# Nanobody substitutions against a bacterial nucleotidyl transferase domain

The target is a bacterial polymerase nucleotidyl transferase domain-containing protein, possibly just one domain of it. Its site is a largely hydrophobic surface of helices, strands and loops.

Target sequence: MAKIIKEKFLINKIILFGSYAYGNPNNNSDIDICIITNDEKRKLEIIREIRKFVIPFLKAPLDLLVYKVEEFKNRAEIKSTIEYKIKNEGILL

Starting nanobody (VHH): QVQLQESGGGLVQAGGSLRLSCAASGTVTNFFLSGWYRQAPGKEREFVATIIYRVPPNYADSVKGRFTISRDNAKNTVYLQMNSLKPEDTAVYYCAVLTLGGIIAEYWGQGTQVTVSS

Co-folded model of the target and the binder:
């Protein structure tokens, strides 16, 4: 049986980053997730709703970054940014 | 839309083992989290185990060391290997999947009964 919460956001990509993607995770490591979206809603609203949906099912800490498509593209062109590292070393989920 | 079907439940004596399967059908994209949950008669549904791709599984304390969750991406199937079963493990076991792409949804299977006799 399926329970569809509702269609809320257009999500283009979900990328795992941080220690679980390219580091040495430990028992206290956050699960680091980057979401790239072209949805029109504000990023903070998107973050709040995704956390509300996911946290009841997840026992580990969640670190959630949300970007609009063009924003992420522009930031990821700069080699010193976390977005560059996410783009080049993250794991597409 | 995703449909989930659990299998592998049954009656087993304490100390025995069972392997549950949860096969996902339909268009399965952006598969964020898969998990197993259980509900004993008269109790609330409780967390058993969860898995996210490339992240080590998480387990309820009551099953650590005895149960193992795994996923076969090629078959879109999630497994729960249950060893050293105890009468306290008797419950209906439910598979759940959360999606974040396309639509945001939680999908649940119908449940499979596990009964552990002493």
């Amino acid at each position: 049986m399926a329970k569809i919460i509702k269609e809320k956001f257009l999500i283009n990509k979900i990328i795992l980053f941080g220690s679980y993607a390219y580091g040495n995770p430990n028992n206290n490591s956050d699960i680091d997730i980057c979401i790239i979206t072209n949805d029109e809603k504000r990023k903070l609203e998107i973050i709040r709703e995704i956390r509300k949906f996911v946290i009841p099912f997840l026992k580990a800490p969640l670190d959630l970054l949300v970007y609009k498509v063009e924003e992420f593209k522009n930031r990821a062109e700069i080699k010193s940014t976390i977005e560059y590292k996410i783009k080049n070393e993250g794991i597409l989920l | 839309q995703v449909q989930l079907q659990e299998s592998g439940g049954g009656l087993v004596q304490a100390g025995g083992s069972l392997r549950l399967s949860c096969a996902a059908s339909g268009t399965v994209t952006n598969f964020f989290l898969s998990g197993w949950y259980r509900q004993a008669p008269g109790k609330e549904r409780e967390f058993v185990a969860t898995i996210i791709y490339r992240v080590p599984p998480n387990y309820a304390d009551s099953v650590k060391g005895r149960f193992t969750i795994s996923r076969d991406n090629a078959k879109n199937t999630v497994y729960l290997q249950m060893n050293s079963l105890k009468p306290e493990d008797t419950a209906v076991y439910y598979c759940a999947v959360l999606t974040l792409g396309g639509i945001i949804a939680e999908y649940w299977g119908q449940g499979t009964q596990v009964t552990v006799s002493s």

All structures and effects on binding here are computed, so they are plausible estimates and not measurements. Numbering is sequential along each chain, and residues are the nanobody's unless marked as the target's.

Initially, L33, Y37, L98, E106 and W108 surround target F57, while L98, L100, I104 and E106 meet target F53 on the same helix. CDR2 reaches target L16, Y20 and I31, and the CDR3 backbone pairs with the target's N-terminal segment. This design is the first reference, and each variant is built from and compared with the reference current at the time.

## Variant 1: L33F, T50V, R54W, L100Y

With L33F, T50V, R54W and L100Y, the design ranks far worse. In the reference, L33 rests on target F57 and L58, and L100 sits among target I14, I50, F53 and V54. Aromatic rings may crowd these spots, but the variant has no reliable placement to check.

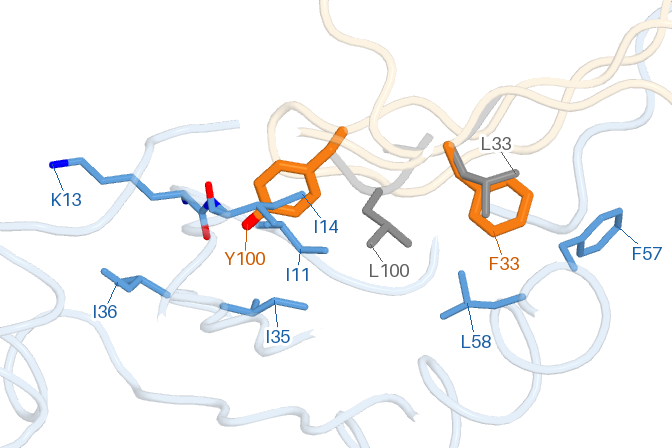
L100Y and L33F overlaid on the earlier pose near target I14, F57 and L58, with old side chains gray, new ones orange and target residues blue. In every panel, a dashed line is a polar contact in that particular model; a bond that most other predictions lack is treated as absent in the text.

## Variant 2: L33I, I52T, Y53T, I104L

Computed binding drops sharply with L33I, I52T, Y53T and I104L. Previously Y53 meets target L93, and I104 meets target F9 and F53. The threonines remove hydrophobic surface from CDR2, although the new complex is too uncertain to assign a cause.

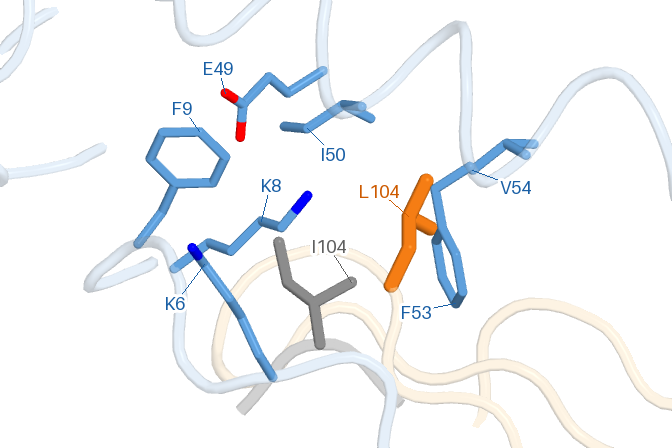
I104L overlaid on the earlier pose near target F9, I50 and F53.

## Variant 3: L33K, P56F, E106F, Y107A

L33K, P56F, E106F and Y107A together are predicted to be strongly deleterious. No dependable pose emerges. Lysine would bring charge against target F57 and L58, a plausible penalty, but the contacts of P56 with target Y20 and Y107 with target A2 are also at stake.

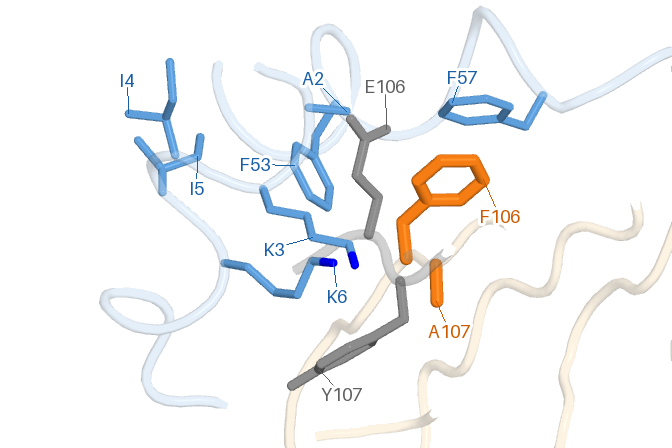
E106F and Y107A beside target A2, K3, F53 and F57.

## Variant 4: A105R

A105R alone ranks worse. Arginine lies against target I4 as alanine does, and G102 gains a backbone hydrogen bond with target I11. These contacts do not explain the decline.

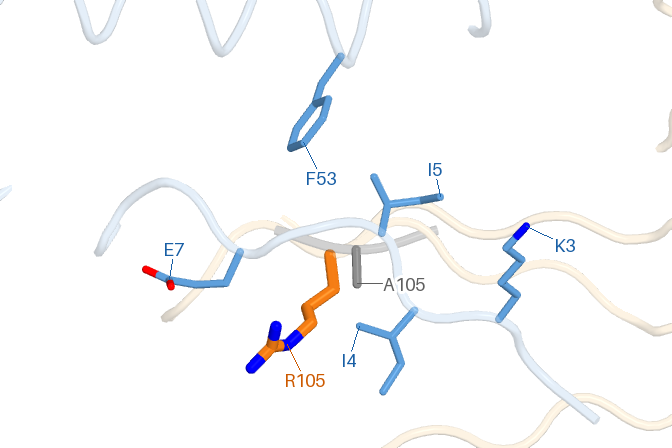
A105R near target K3, I4 and E7.

## Variant 5: G101I

G101I is predicted to be beneficial and enters the reference. Glycine only grazes target I14, whereas isoleucine settles against this strand residue, and I104 adds contact with target I5. The gain probably comes from covering hydrophobic surface that glycine, lacking a side chain, leaves open.

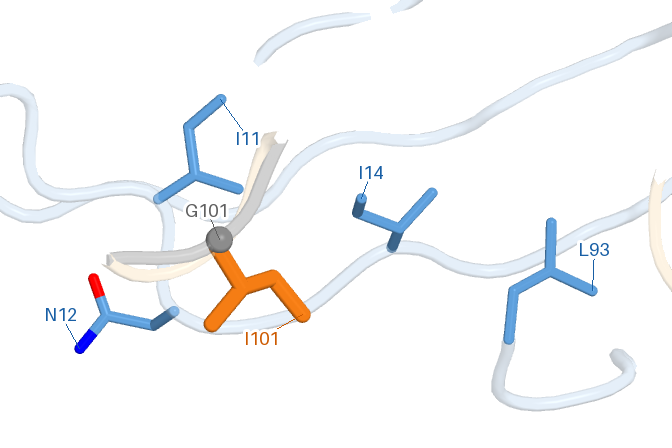
G101I beside target I11, N12, I14 and L93.

## Variant 6: G102P, I104L, E106Y, Y107G

The modelled interaction gets much weaker with G102P, I104L, E106Y and Y107G. Backbone pairing slides along the target: position 104 moves from target I5 and K6 to F9, and position 106 from target K3 to I5. The whole pose shifts, and F32 loses target I14 and V54. New contacts apparently fail to compensate.

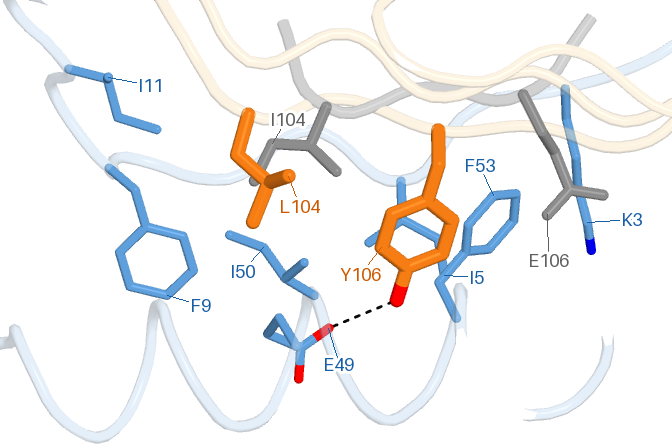
I104L and E106Y among target I5, F9, E49 and F53.

## Variant 7: A105R

A105R, now alongside I101, ranks far worse. Arginine only brushes target I4, where alanine sits closely. Despite gains elsewhere, L98 loses target F57, and I103 loses target I4 and E7, suggesting that the long side chain unsettles this version of CDR3.

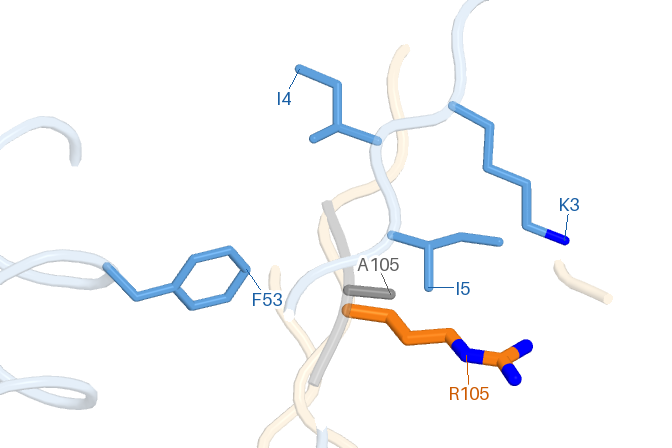
A105R near target I4, I5 and F53.

## Variant 8: L33F, T50G, I52Y, E106N

L33F, T50G, I52Y and E106N send computed binding far down. In the reference, L33 and I52 touch target L58, and T50 hydrogen-bonds to its backbone. Added rings and a missing hydroxyl could spoil that fit, but the variant cannot be placed with confidence.

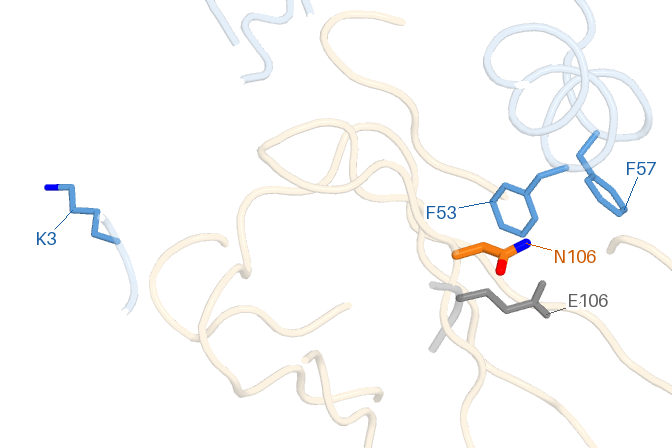
E106N beside target K3, F53 and F57.

## Variant 9: I52V, N58I, T99V, E106Q

The combination of I52V, N58I, T99V and E106Q ranks worse. Isoleucine cannot make the side-chain hydrogen bonds that N58 offers the backbone of target L58 and K59, and the shorter V52 withdraws from target L58. Position 106 also loses its backbone bond with target K3. Any of these losses could contribute.

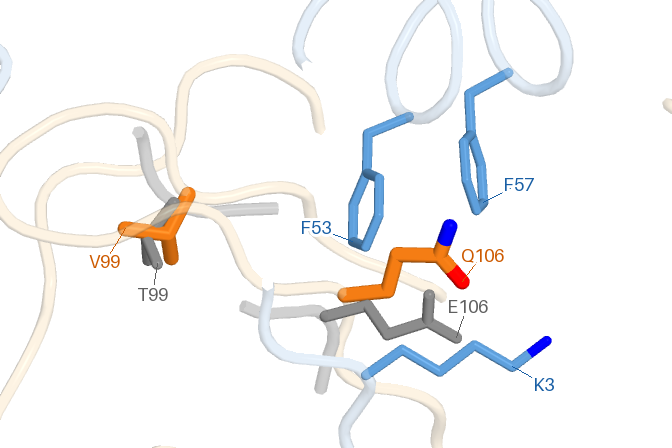
E106Q and T99V with target K3, F53 and F57.

## Variant 10: R54I, L100I, I104A, A105T

R54I, L100I, I104A and A105T weaken the modelled interaction greatly. Position 54 trades target I91 for L16, and position 105 leaves target I4. A104 still reaches target F9 and F53, but its backbone bonding moves to target F9. Alanine may be too small here, though its effect is not isolated.

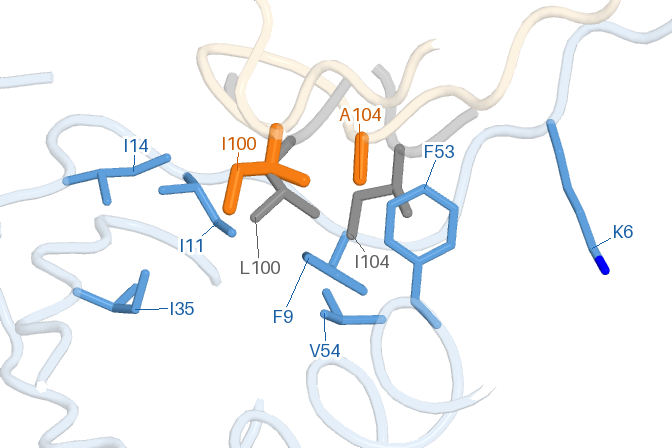
I104A and L100I among target F9, I11, I14 and F53.

## Variant 11: L100G, I104T, A105V, Y107R

Computed binding falls steeply with L100G, I104T, A105V and Y107R. Glycine removes the side chain covering target I14 and F53, while threonine puts a hydroxyl where isoleucine meets target I5, F9 and F53. Lost hydrophobic contact is a likely cause, but the new arrangement is unresolved.

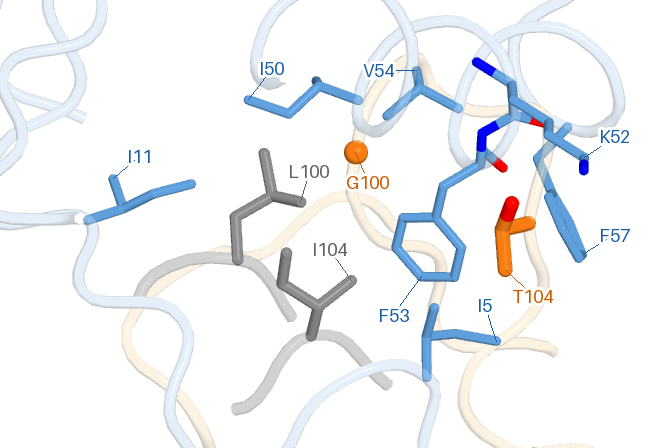
I104T and L100G overlaid on the earlier pose near target I11, I50 and F53.

## Variant 12: L33I, N58E, L100S, I104P

Together, L33I, N58E, L100S and I104P rank far worse. Proline lacks an amide hydrogen, and position 104 loses its backbone bonds with target I5 and K6. S100 no longer reaches target F53, and I101 leaves target I14. New polar contacts, including a salt bridge from D61 to target K59, seem insufficient to offset this.

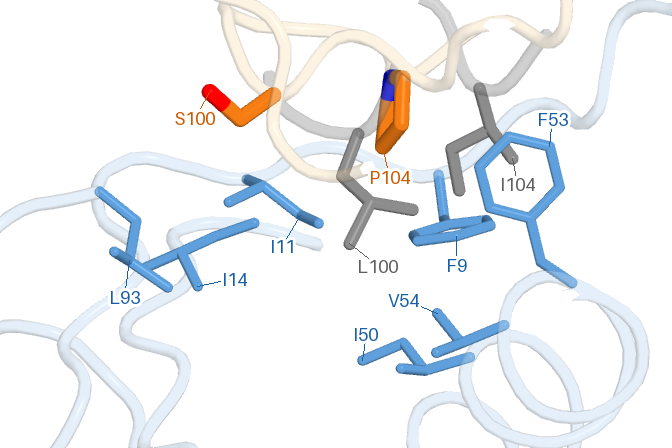
I104P and L100S near target F9, I11, I14 and F53.

## Variant 13: E106Q

E106Q by itself is predicted to be deleterious. Glutamine keeps the backbone bond with target K3 and the contact with target F57, but its other packing moves from target K3 and F53 to I5. Glutamate's negative charge may suit the neighboring target lysine better.

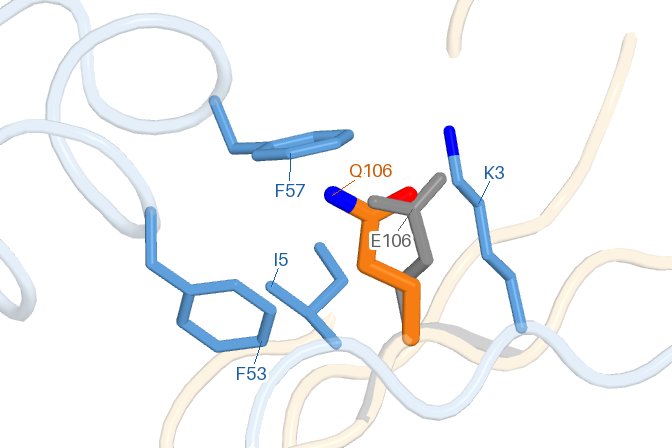
E106Q beside target K3, I5, F53 and F57.

## Variant 14: I104F

Computed binding goes down with I104F. The ring keeps target F9 and F53 and adds I11 and I50, but the backbone bonds with target I5 and K6 disappear. I103 also loses target I4 and E7. Accommodating the ring may cost the loop more than it returns.

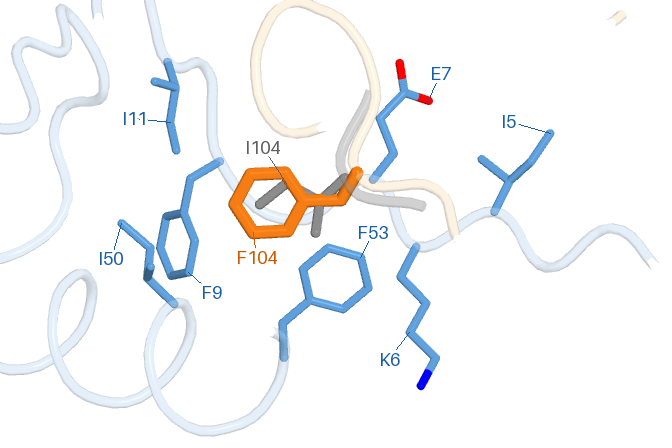
I104F among target F9, I11, I50 and F53.

## Variant 15: Y53K, T99R, I104L, A105R

With Y53K, T99R, I104L and A105R, the design ranks better, and all four carry forward. L104 keeps target F53 and exchanges target I5 and F9 for L10 and I50, giving up its backbone bonds. K53 retains target L93, while both arginines merely skim target F53. A96 gains target F57 and L98 gains target V54, although E106 loses its backbone bond with target K3.

CDR3 appears to trade the target's N-terminal segment for closer contact with the helix. That might explain why A105R, unfavorable alone, is accommodated here, but its own contribution is unknown.

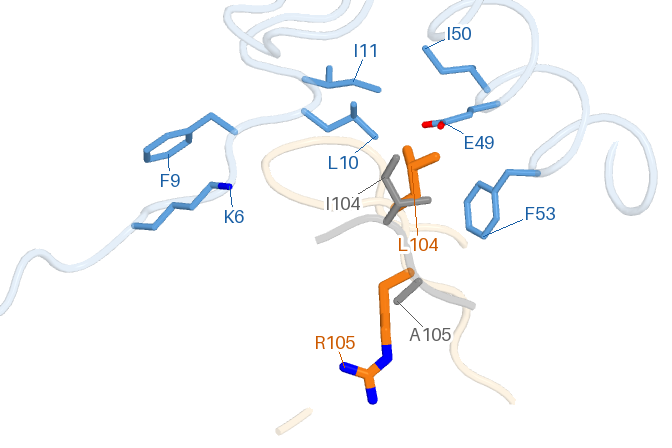
I104L and A105R near target L10, I50 and F53.

## Variant 16: L104I

The reversion L104I makes the modelled interaction weaker, so L104 stays. Isoleucine meets target F9 and I11 in place of L10 and I50, and R105 gains target I4. This isolates an advantage for leucine in this background, perhaps because branching farther from the backbone fits better against target L10 and I50.

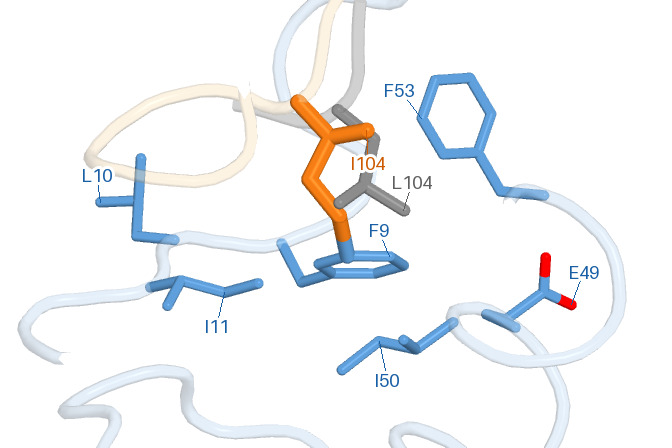
L104I among target F9, L10, I11, I50 and F53.

## The resulting design

Variant 15 is the overall best and ranks far better than the start. It carries Y53K, T99R, G101I, I104L and A105R, and its interface is predicted with confidence.

Final sequence: QVQLQESGGGLVQAGGSLRLSCAASGTVTNFFLSGWYRQAPGKEREFVATIIKRVPPNYADSVKGRFTISRDNAKNTVYLQMNSLKPEDTAVYYCAVLRLIGILREYWGQGTQVTVSS

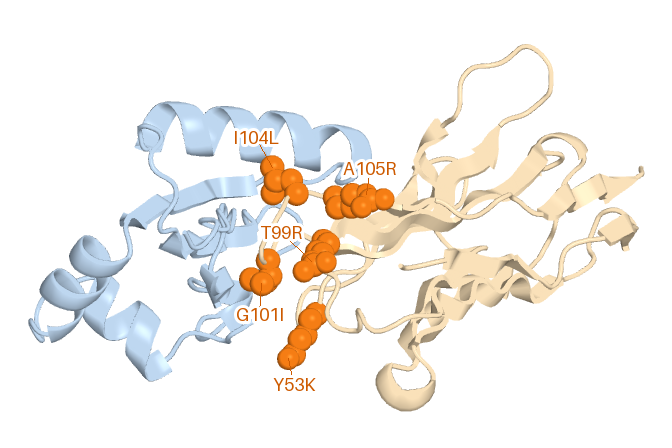
The final complex, with the target pale blue, the nanobody pale orange and side chains that differ from the start as orange spheres.

## What the predictions favor

The predictions favor hydrophobic coverage of target F53, V54 and F57, supplied by F32, L33, Y37, A96, L98, L100, L104 and W108. V55 and P56 extend the interface to target Y20, while Y37, N58 and G102 hydrogen-bond to the target backbone.

Single substitutions give the firmest preferences. Position 101 favors isoleucine over glycine beside target I14, and position 106 favors glutamate over glutamine. Position 104 favors a medium-sized aliphatic side chain: isoleucine outranks phenylalanine in the earlier loop, and leucine outranks isoleucine in the final one.

More tentatively, the predictions favor keeping leucine at 33 and 100 and asparagine at 58, and avoiding alanine, threonine or proline at 104, since those changes occur only in combinations that rank worse. Context matters throughout CDR3: arginine at 105 is unfavorable as a lone substitution, and leucine at 104 does not rescue every combination.